# Tuning the interface of a helical minibinder against a SpoIIAA-like protein

The starting design was a 67-residue minibinder that laid its second and third helices against a largely helical face of a SpoIIAA-like protein from Flavobacteriaceae. All structures and changes in binding described here were predicted by computation, not measured.

Target sequence: MKSTPLATLDIDFATVKIYEHYVISQIKEGIVFEKKHLAKFHEIFETYYTGKPFVSIADRKNDYTIKPNMYMEQKFPSLVGIGVICYSEASYNISLFEQKFFKGNFSAFYSLKECISWAESIITKDNSKQ

Starting binder sequence: NDEKFFKKIISELREKIEKAKDDEEKEYYELALEAFESLVEAFRKAGGKRESFREALRKFVKLILEQ

This is the structural model for those sequences.
Amino acid sequence: MKSTPLATLDIDFATVKIYEHYVISQIKEGIVFEKKHLAKFHEIFETYYTGKPFVSIADRKNDYTIKPNMYMEQKFPSLVGIGVICYSEASYNISLFEQKFFKGNFSAFYSLKECISWAESIITKDNSKQ
Amino acid sequence: NDEKFFKKIISELREKIEKAKDDEEKEYYELALEAFESLVEAFRKAGGKRESFREALRKFVKLILEQ
Repeated sequence: MKSTPLATLDIDFATVKIYEHYVISQIKEGIVFEKKHLAKFHEIFETYYTGKPFVSIADRKNDYTIKPNMYMEQKFPSLVGIGVICYSEASYNISLFEQKFFKGNFSAFYSLKECISWAESIITKDNSKQ
Repeated sequence: NDEKFFKKIISELREKIEKAKDDEEKEYYELALEAFESLVEAFRKAGGKRESFREALRKFVKLILEQ
């Protein structure tokens, strides 16, 4: 199902689409993802998701680099999962080792539809714990 | 040639674990070793798709072991 994002942000290293319970980020080609980029994402999360459970979705259409320790530093309070959309088997296989570094819900998919469905299920489980 | 590469990287990761300066660095390299071994196992099972796993393994090494 396609929906209209609540906001679309075009920042220097990424396009970020804000939805009610998930955010979809598409990082630009060639970026090396570092603490400064994570800090910018946390600024955005603070604006739109403070006190509101959400899933962060990485749409990996472009080739960029992220060091696995960034996932160990991903500790935003309302973030309940990370989904990754992969466009090659190599990207999917890389996500399998990245999963080891994130303590929480982490999953990779070959399609946006599957990733969003998973994100919605994670949000449903989180709400039932309240 | 692939197996020689795997043995070299595993040895380097074990050395990093042994020489880790604190518990955080040790955990990082322990997770890296676990992840690498899992990816190597997937590579061995891949058959005709080995090149995509080889590319992933090389990127992993670059991200973890290169400054």

On helix 2 of the binder, Tyr28 and Leu31 covered target Met72 and Phe101, while Ala35 and Leu39 met target Phe97. From helix 3, binder Phe60 also reached Phe97, and binder Phe53 and Ala56 rested against target Asn93. Salt bridges accompanied this packing, including those from binder Glu34 to target Lys100 and from binder Lys49 to target Glu89.

Each variant was built from, and compared with, the current lead, meaning the best-ranked design up to that point.

## 1. p.Ala42Lys

The p.Ala42Lys variant outperformed the starting design in silico. Ala42, on binder helix 2, had made no steady contact with the target, whereas lysine reached target Leu96. Lysine carries a long hydrocarbon stem beneath its charge, and this stem may have supplied nonpolar packing that alanine was too short to offer. The mutation was carried forward.

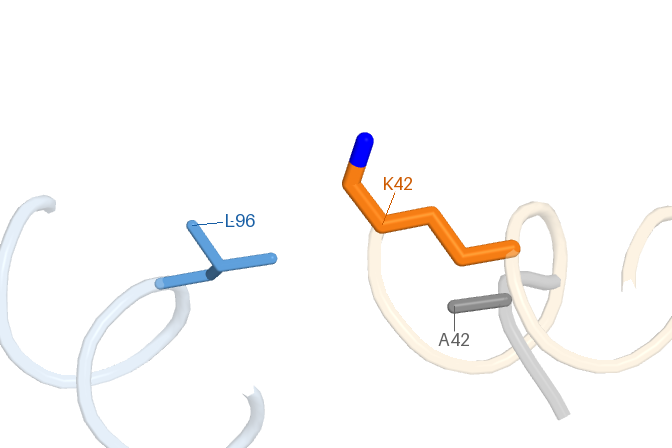
The p.Ala42Lys site, with the old side chain in gray, the new one in orange and target Leu96 in blue. Each close-up shows one of several predicted models, with close polar atoms joined by dashes; the text counts only contacts that most of the models share.

## 2. p.Phe60Val

With p.Phe60Val, the design ranked far better and became the current lead. Phenylalanine at this helix 3 position had lain against target Phe97; valine engaged both Ile94 and Phe97. Elsewhere, binder Ala32 gained contact with target Phe101 and binder Ser52 formed a hydrogen bond to target Glu89, although binder Ile64 left target Pro68. These scattered changes suggested that removing a bulky ring let both helices settle more comfortably against the target.

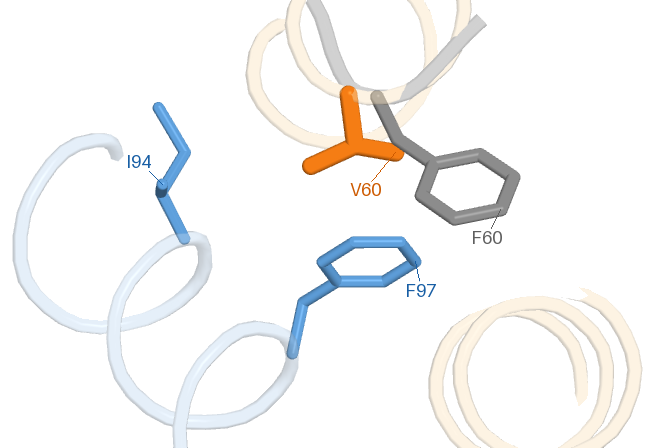
The p.Phe60Val mutation beside target Ile94 and Phe97.

## 3. p.Tyr28Phe/p.Arg50Lys

The double mutation p.Tyr28Phe/p.Arg50Lys ranked about level with the current lead and was not kept. Binder Phe28 met the same target residues as tyrosine had (Pro68, Asn69, Met72 and Phe101), so the hydroxyl appeared unnecessary for that packing. In the binder loop, Lys50 lost the salt bridge that arginine had made to target Glu89. Either both mutations mattered little or their effects offset each other.

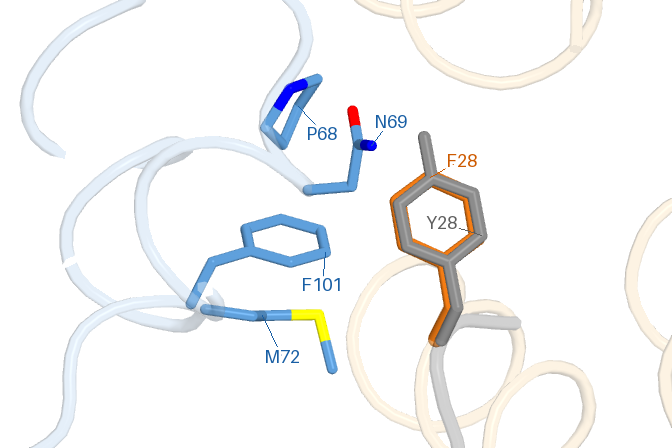
The p.Tyr28Phe mutation among target Pro68, Asn69, Met72 and Phe101.

## 4. p.Val60Trp/p.Ile64Leu

Combining p.Val60Trp/p.Ile64Leu gave a variant that ranked far worse. Binder Trp60 retained target Ile94 but exchanged Phe97 for Glu98, while binder Leu64 touched Phe97 as isoleucine had. Contacts from binder Ala32 to target Phe101 and from binder Glu55 to target Ala90 disappeared. Crowding by the large indole ring was a plausible cause, though the pairing left each mutation's share unknown. Both were discarded.

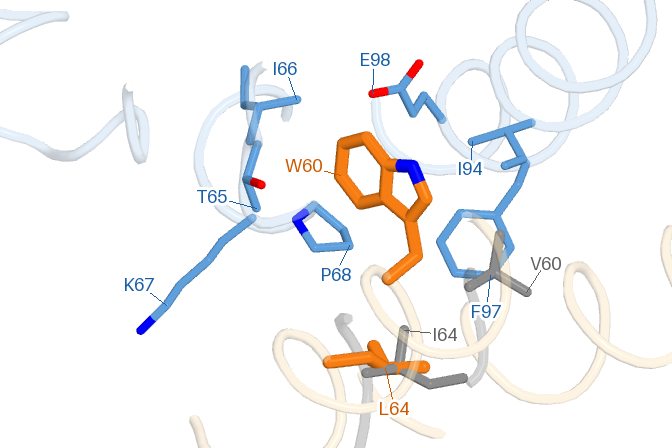
The p.Val60Trp/p.Ile64Leu pair with target residues including Pro68, Ile94, Phe97 and Glu98.

## 5. p.Tyr28Phe/p.Ala35Gly

The p.Tyr28Phe/p.Ala35Gly variant ranked better, and both mutations joined Lys42 and Val60 in the current lead. Binder Phe28 again preserved the contacts of tyrosine. Binder Ala35 had sat against target Phe97 and Lys100, which glycine only grazed.

No added contact explained the gain. Glycine usually destabilizes a helix, but losing a methyl group may have eased a tight approach to the target. The level result of variant 3 pointed toward Gly35 as the contributor, although that mutation was not tested alone.

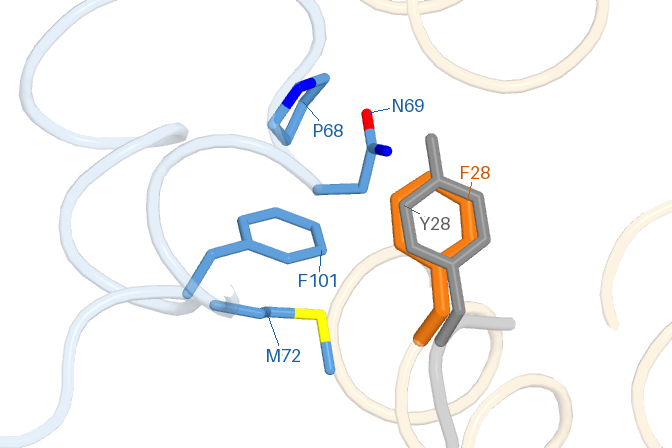
Target Pro68, Asn69, Met72 and Phe101 around the p.Tyr28Phe mutation.

## 6. p.Arg50Lys

On its own, p.Arg50Lys left the ranking essentially unchanged, and the current lead kept arginine. This time binder Lys50 preserved the salt bridge to target Glu89 and also lay against that residue. Either positively charged side chain seemed adequate in this loop.

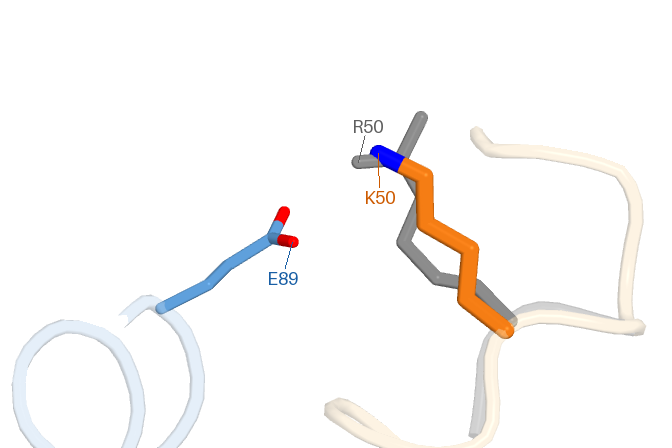
The p.Arg50Lys mutation opposite target Glu89.

## 7. p.Gln67Asn

The p.Gln67Asn variant performed about as well as the current lead in silico and was not adopted. Both amide side chains, at the binder's C-terminus, merely brushed target Lys67. Shortening so peripheral a residue by one methylene group apparently left little to gain or lose.

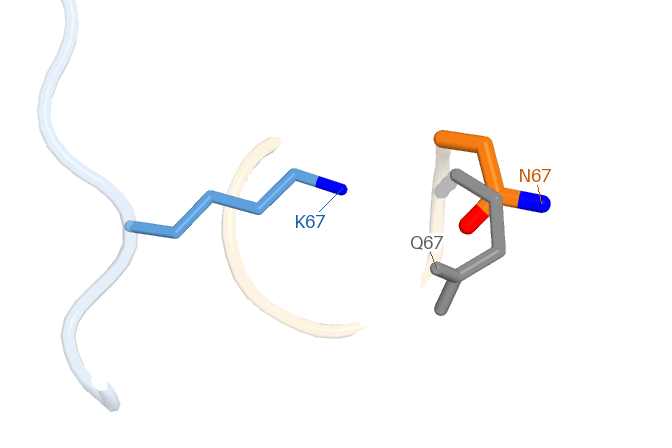
The binder's p.Gln67Asn mutation near target Lys67.

## 8. p.Leu31Glu

Introducing p.Leu31Glu made the design rank worse. Glutamate on binder helix 2 still contacted target Phe101, as leucine had, so the difference probably lay in chemistry. A carboxylate is costly to withdraw from water and is a poorer partner for an aromatic ring than a hydrocarbon is. Leu31 stayed.

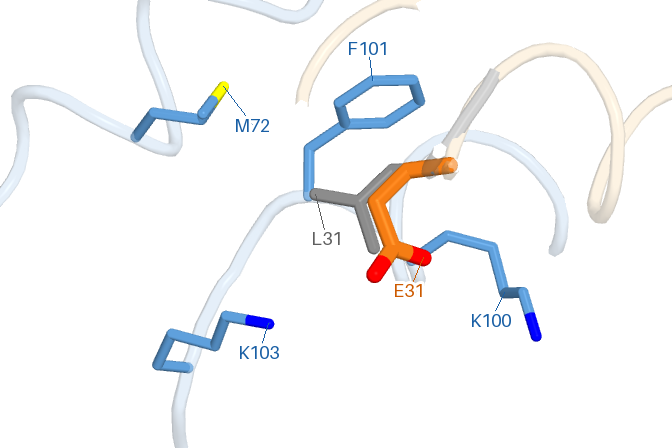
The p.Leu31Glu mutation with target Met72, Lys100, Phe101 and Lys103.

## 9. p.Leu39Ala

The p.Leu39Ala variant underperformed by a wide margin in silico and was dropped. Leucine on binder helix 2 had rested against target Asn93, whereas alanine made only glancing contact with Phe97. Binder Phe36 moved onto target Phe97, and binder Ala56 and Leu57 onto target Ile94, but binder Ser52 and Glu55 lost their respective holds on target Glu89 and Ala90. Leucine may therefore have braced this end of the interface in a way that the new contacts could not replace.

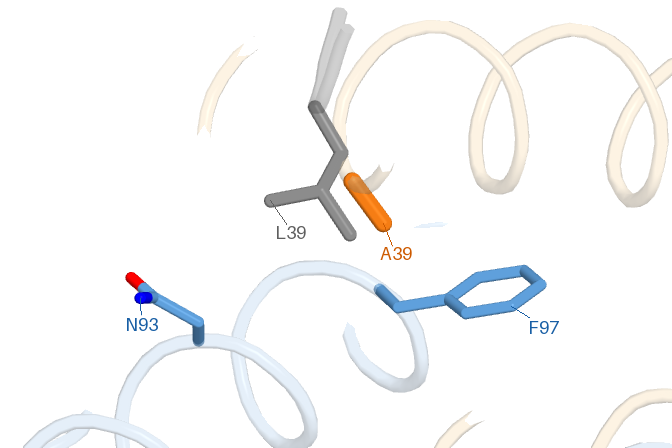
The p.Leu39Ala mutation facing target Asn93 and Phe97.

## 10. p.Val60Leu

The p.Val60Leu variant ranked far worse than the current lead. Binder Leu60 met target Ile94 and Phe97 just as valine had, so the contacts alone did not explain the loss. Leucine is longer and branches farther from the backbone, and the site may have required the more compact shape of valine, which was retained.

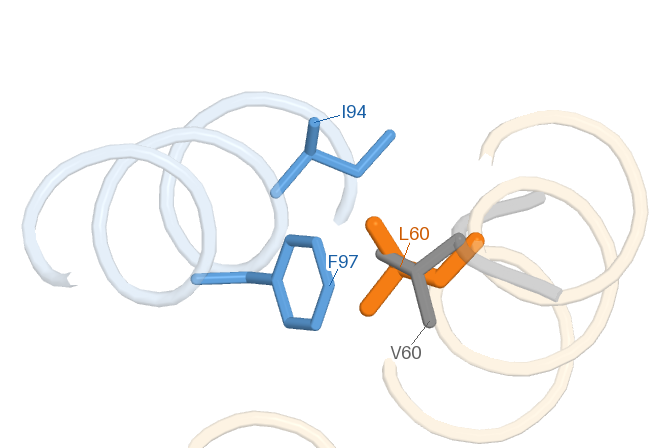
The p.Val60Leu mutation next to target Ile94 and Phe97.

## 11. p.Leu63Arg

With p.Leu63Arg, the design underperformed in silico, and the mutation was set aside. Leu63, near the end of binder helix 3, had covered target Pro68. Arginine instead lay along target Thr65 and formed a salt bridge with Glu98, while binder Ile64 took up contact with Pro68. Salt bridges compete with hydration, and this one apparently did not repay the loss of leucine's nonpolar fit.

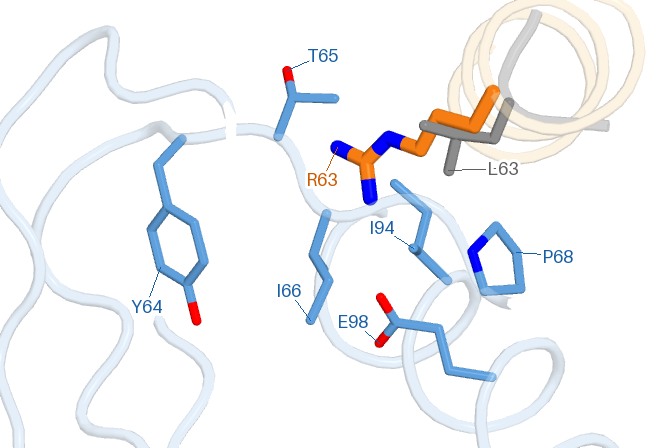
The p.Leu63Arg mutation amid target residues including Thr65, Pro68 and Glu98.

## 12. p.Leu63Phe

At the same position, p.Leu63Phe ranked far worse and was not kept. Phenylalanine maintained the contact with target Pro68, leaving no lost partner to account for the result. Together with the arginine variant, it suggested that binder position 63 depended on leucine's size and shape as well as its hydrophobicity.

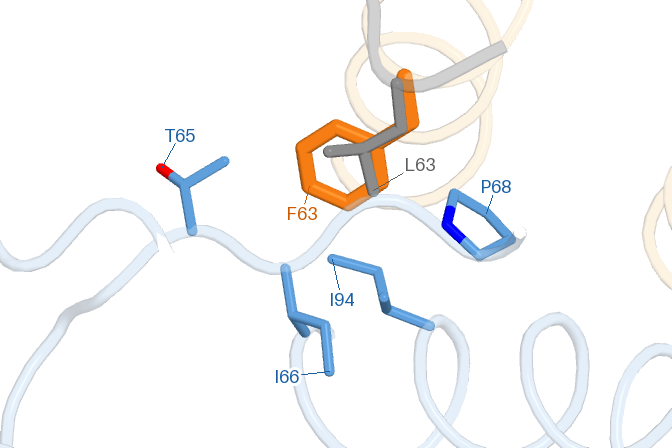
The p.Leu63Phe mutation with target Thr65, Ile66, Pro68 and Ile94.

## 13. p.Leu39Val

The p.Leu39Val variant ranked worse, so Leu39 remained. Valine contacted target Phe97 in place of Asn93. New contacts from binder Ala32, Lys42 and Ala56 to target Phe97, Leu96 and Asn93, respectively, did not compensate. The penalty was smaller than with alanine, consistent with a need for enough bulk and reach at binder position 39 to meet Asn93.

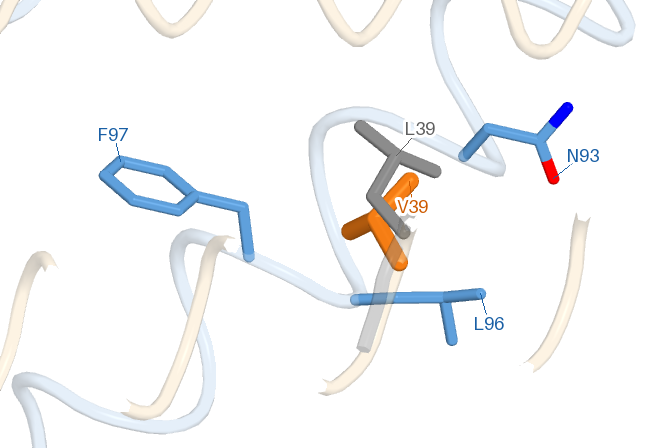
The p.Leu39Val mutation alongside target Asn93, Leu96 and Phe97.

## 14. p.Gly35Leu

The p.Gly35Leu variant underperformed heavily in silico and was rejected. Binder Gly35 had only skimmed target Phe97 and Lys100. With leucine, the binder could not be placed reliably on the target, so no new contacts could be described. The likeliest reading was that helix 2 passed too close to the target here to admit a large side chain.

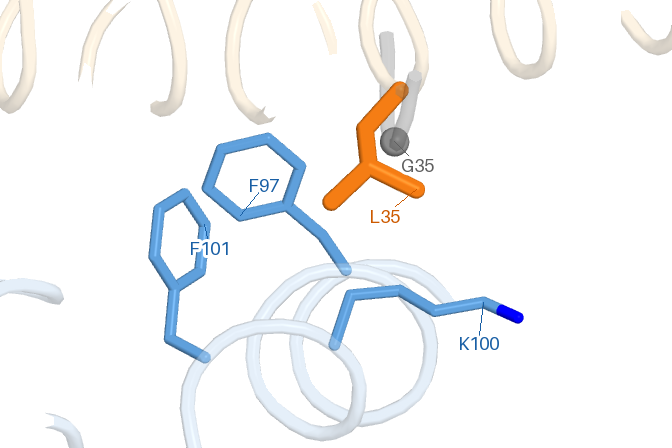
The p.Gly35Leu mutation shown with target Phe97, Lys100 and Phe101.

## 15. p.Val60Met

With p.Val60Met, the ranking was far worse, and the current lead stood. Methionine kept valine's contact with target Phe97 but lost Ile94, while binder Ala56 picked up target Asn93 and Ile94. Even a flexible nonpolar chain seemed unable to reproduce the fit of a short, branched one.

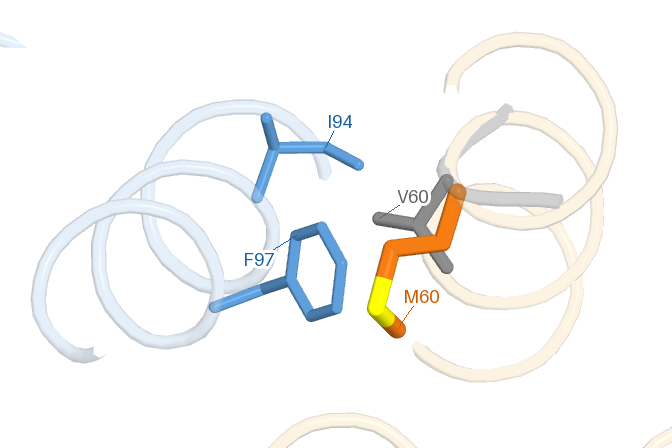
Target Ile94 and Phe97 beside the p.Val60Met mutation.

## 16. p.Phe36Asp

The p.Phe36Asp variant ranked far worse and was discarded. Phe36, on binder helix 2, had made only marginal contact with target Phe97, yet the aspartate variant yielded no dependable binding geometry. The ring may have supported the packing between the binder's own helices, or a charge may have been poorly tolerated beside the nonpolar interface. Slight contact with the target did not mean that a position was free to change.

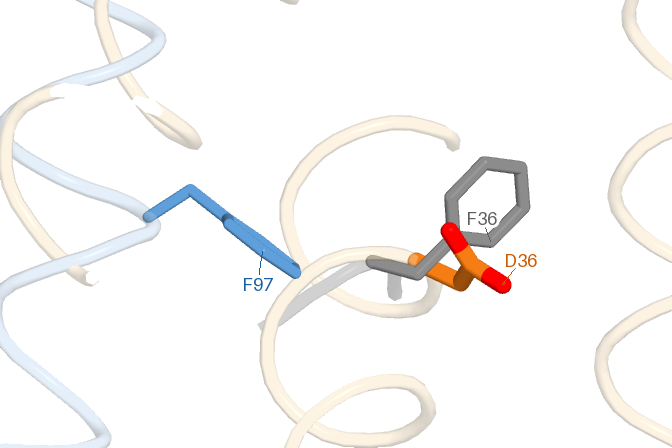
The p.Phe36Asp mutation near target Phe97, with the variant superimposed on the pose of the current lead.

## 17. p.Val60Phe

The p.Val60Phe mutation, which restored the starting residue, ranked far worse and was not retained. Binder Phe60 touched target Phe97 but not Ile94. Binder Phe28 lost target Pro68, and binder Arg50 lost its salt bridge to target Glu89. In exchange, binder Lys42 reached target Leu96, while binder Ser52 hydrogen-bonded to target Asn93 and binder Ala56 leaned on it. The result mirrored variant 2 and suggested that bulk at position 60 altered the seating of the whole binder.

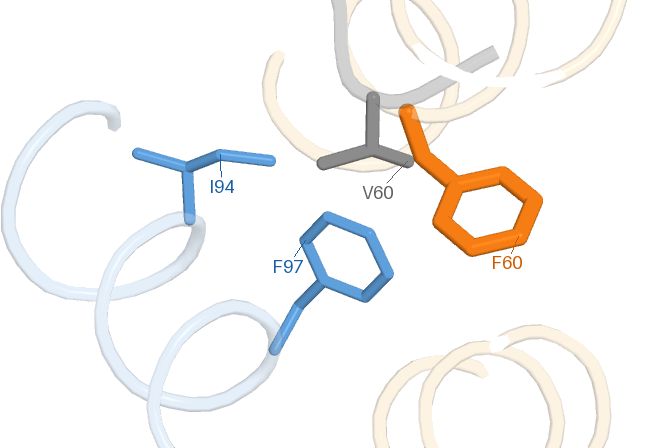
The p.Val60Phe mutation against target Ile94 and Phe97.

## 18. p.Ala56Tyr

The p.Ala56Tyr variant greatly underperformed the current lead in silico and was not kept. Alanine on binder helix 3 had lightly touched target Ala90, Asn93 and Ile94. Tyrosine pressed against Asn93 and Ile94 and formed a hydrogen bond to the Asn93 backbone. However, binder Leu39 shifted from Asn93 to target Phe97, and binder Ser52 lost both its packing and its hydrogen bond with target Glu89. The ring appeared to win its own contacts by displacing more useful ones.

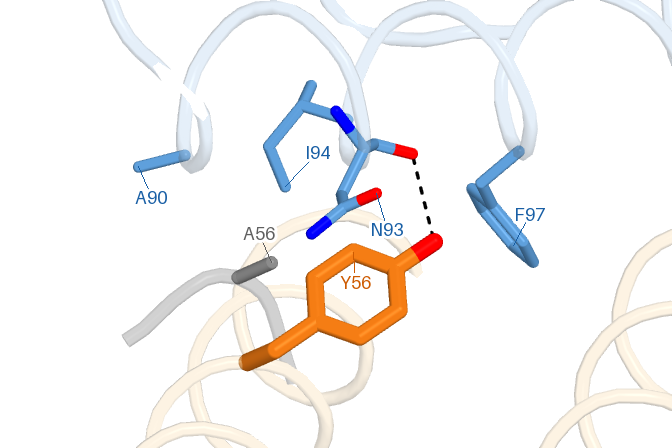
The p.Ala56Tyr mutation with target Ala90, Asn93, Ile94 and Phe97.

## The resulting design

The best design overall was variant 5, carrying p.Tyr28Phe/p.Ala35Gly/p.Ala42Lys/p.Phe60Val. It ranked far better than the starting design, and its interface was predicted with confidence.

Final binder sequence: NDEKFFKKIISELREKIEKAKDDEEKEFYELALEGFESLVEKFRKAGGKRESFREALRKVVKLILEQ

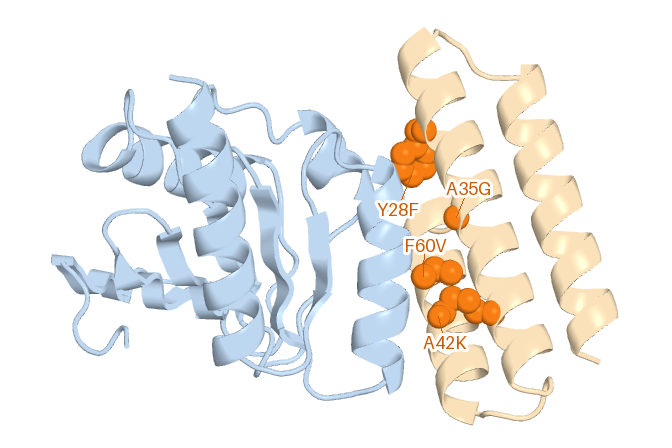
The final complex, with the target in pale blue, the binder in pale orange and the side chains that differ from the start as orange spheres.

## What the target wants from a binder

The predictions favored closely fitted nonpolar side chains over the target surface formed by Pro68, Met72, Ile94, Phe97 and Phe101. The clearest preference was for valine at binder position 60, against target Ile94 and Phe97, where every larger residue tried ranked far worse. Leucine was preferred at binder positions 31, 39 and 63, facing target Phe101, Asn93 and Pro68, respectively. An aromatic ring at binder position 28 spanned target Pro68, Asn69, Met72 and Phe101, and binder Phe36 was worth keeping despite its slight contact. Binder positions 35 and 56 did best small, as glycine and alanine.

Polar contacts completed the modelled interface: binder Glu34 paired with target Lys100, while target Glu89 took a hydrogen bond from binder Ser52 and a salt bridge from either arginine or lysine at position 50. Binder Lys42 improved predicted binding, although its contact with target Leu96 did not persist in the final model.

The predictions argued against adding bulk at binder positions 35, 56, 60 and 63, shortening Leu39, or placing the tested charges at positions 31, 36 and 63. A new hydrogen bond or salt bridge did not improve predicted binding when it came at the expense of the existing packing.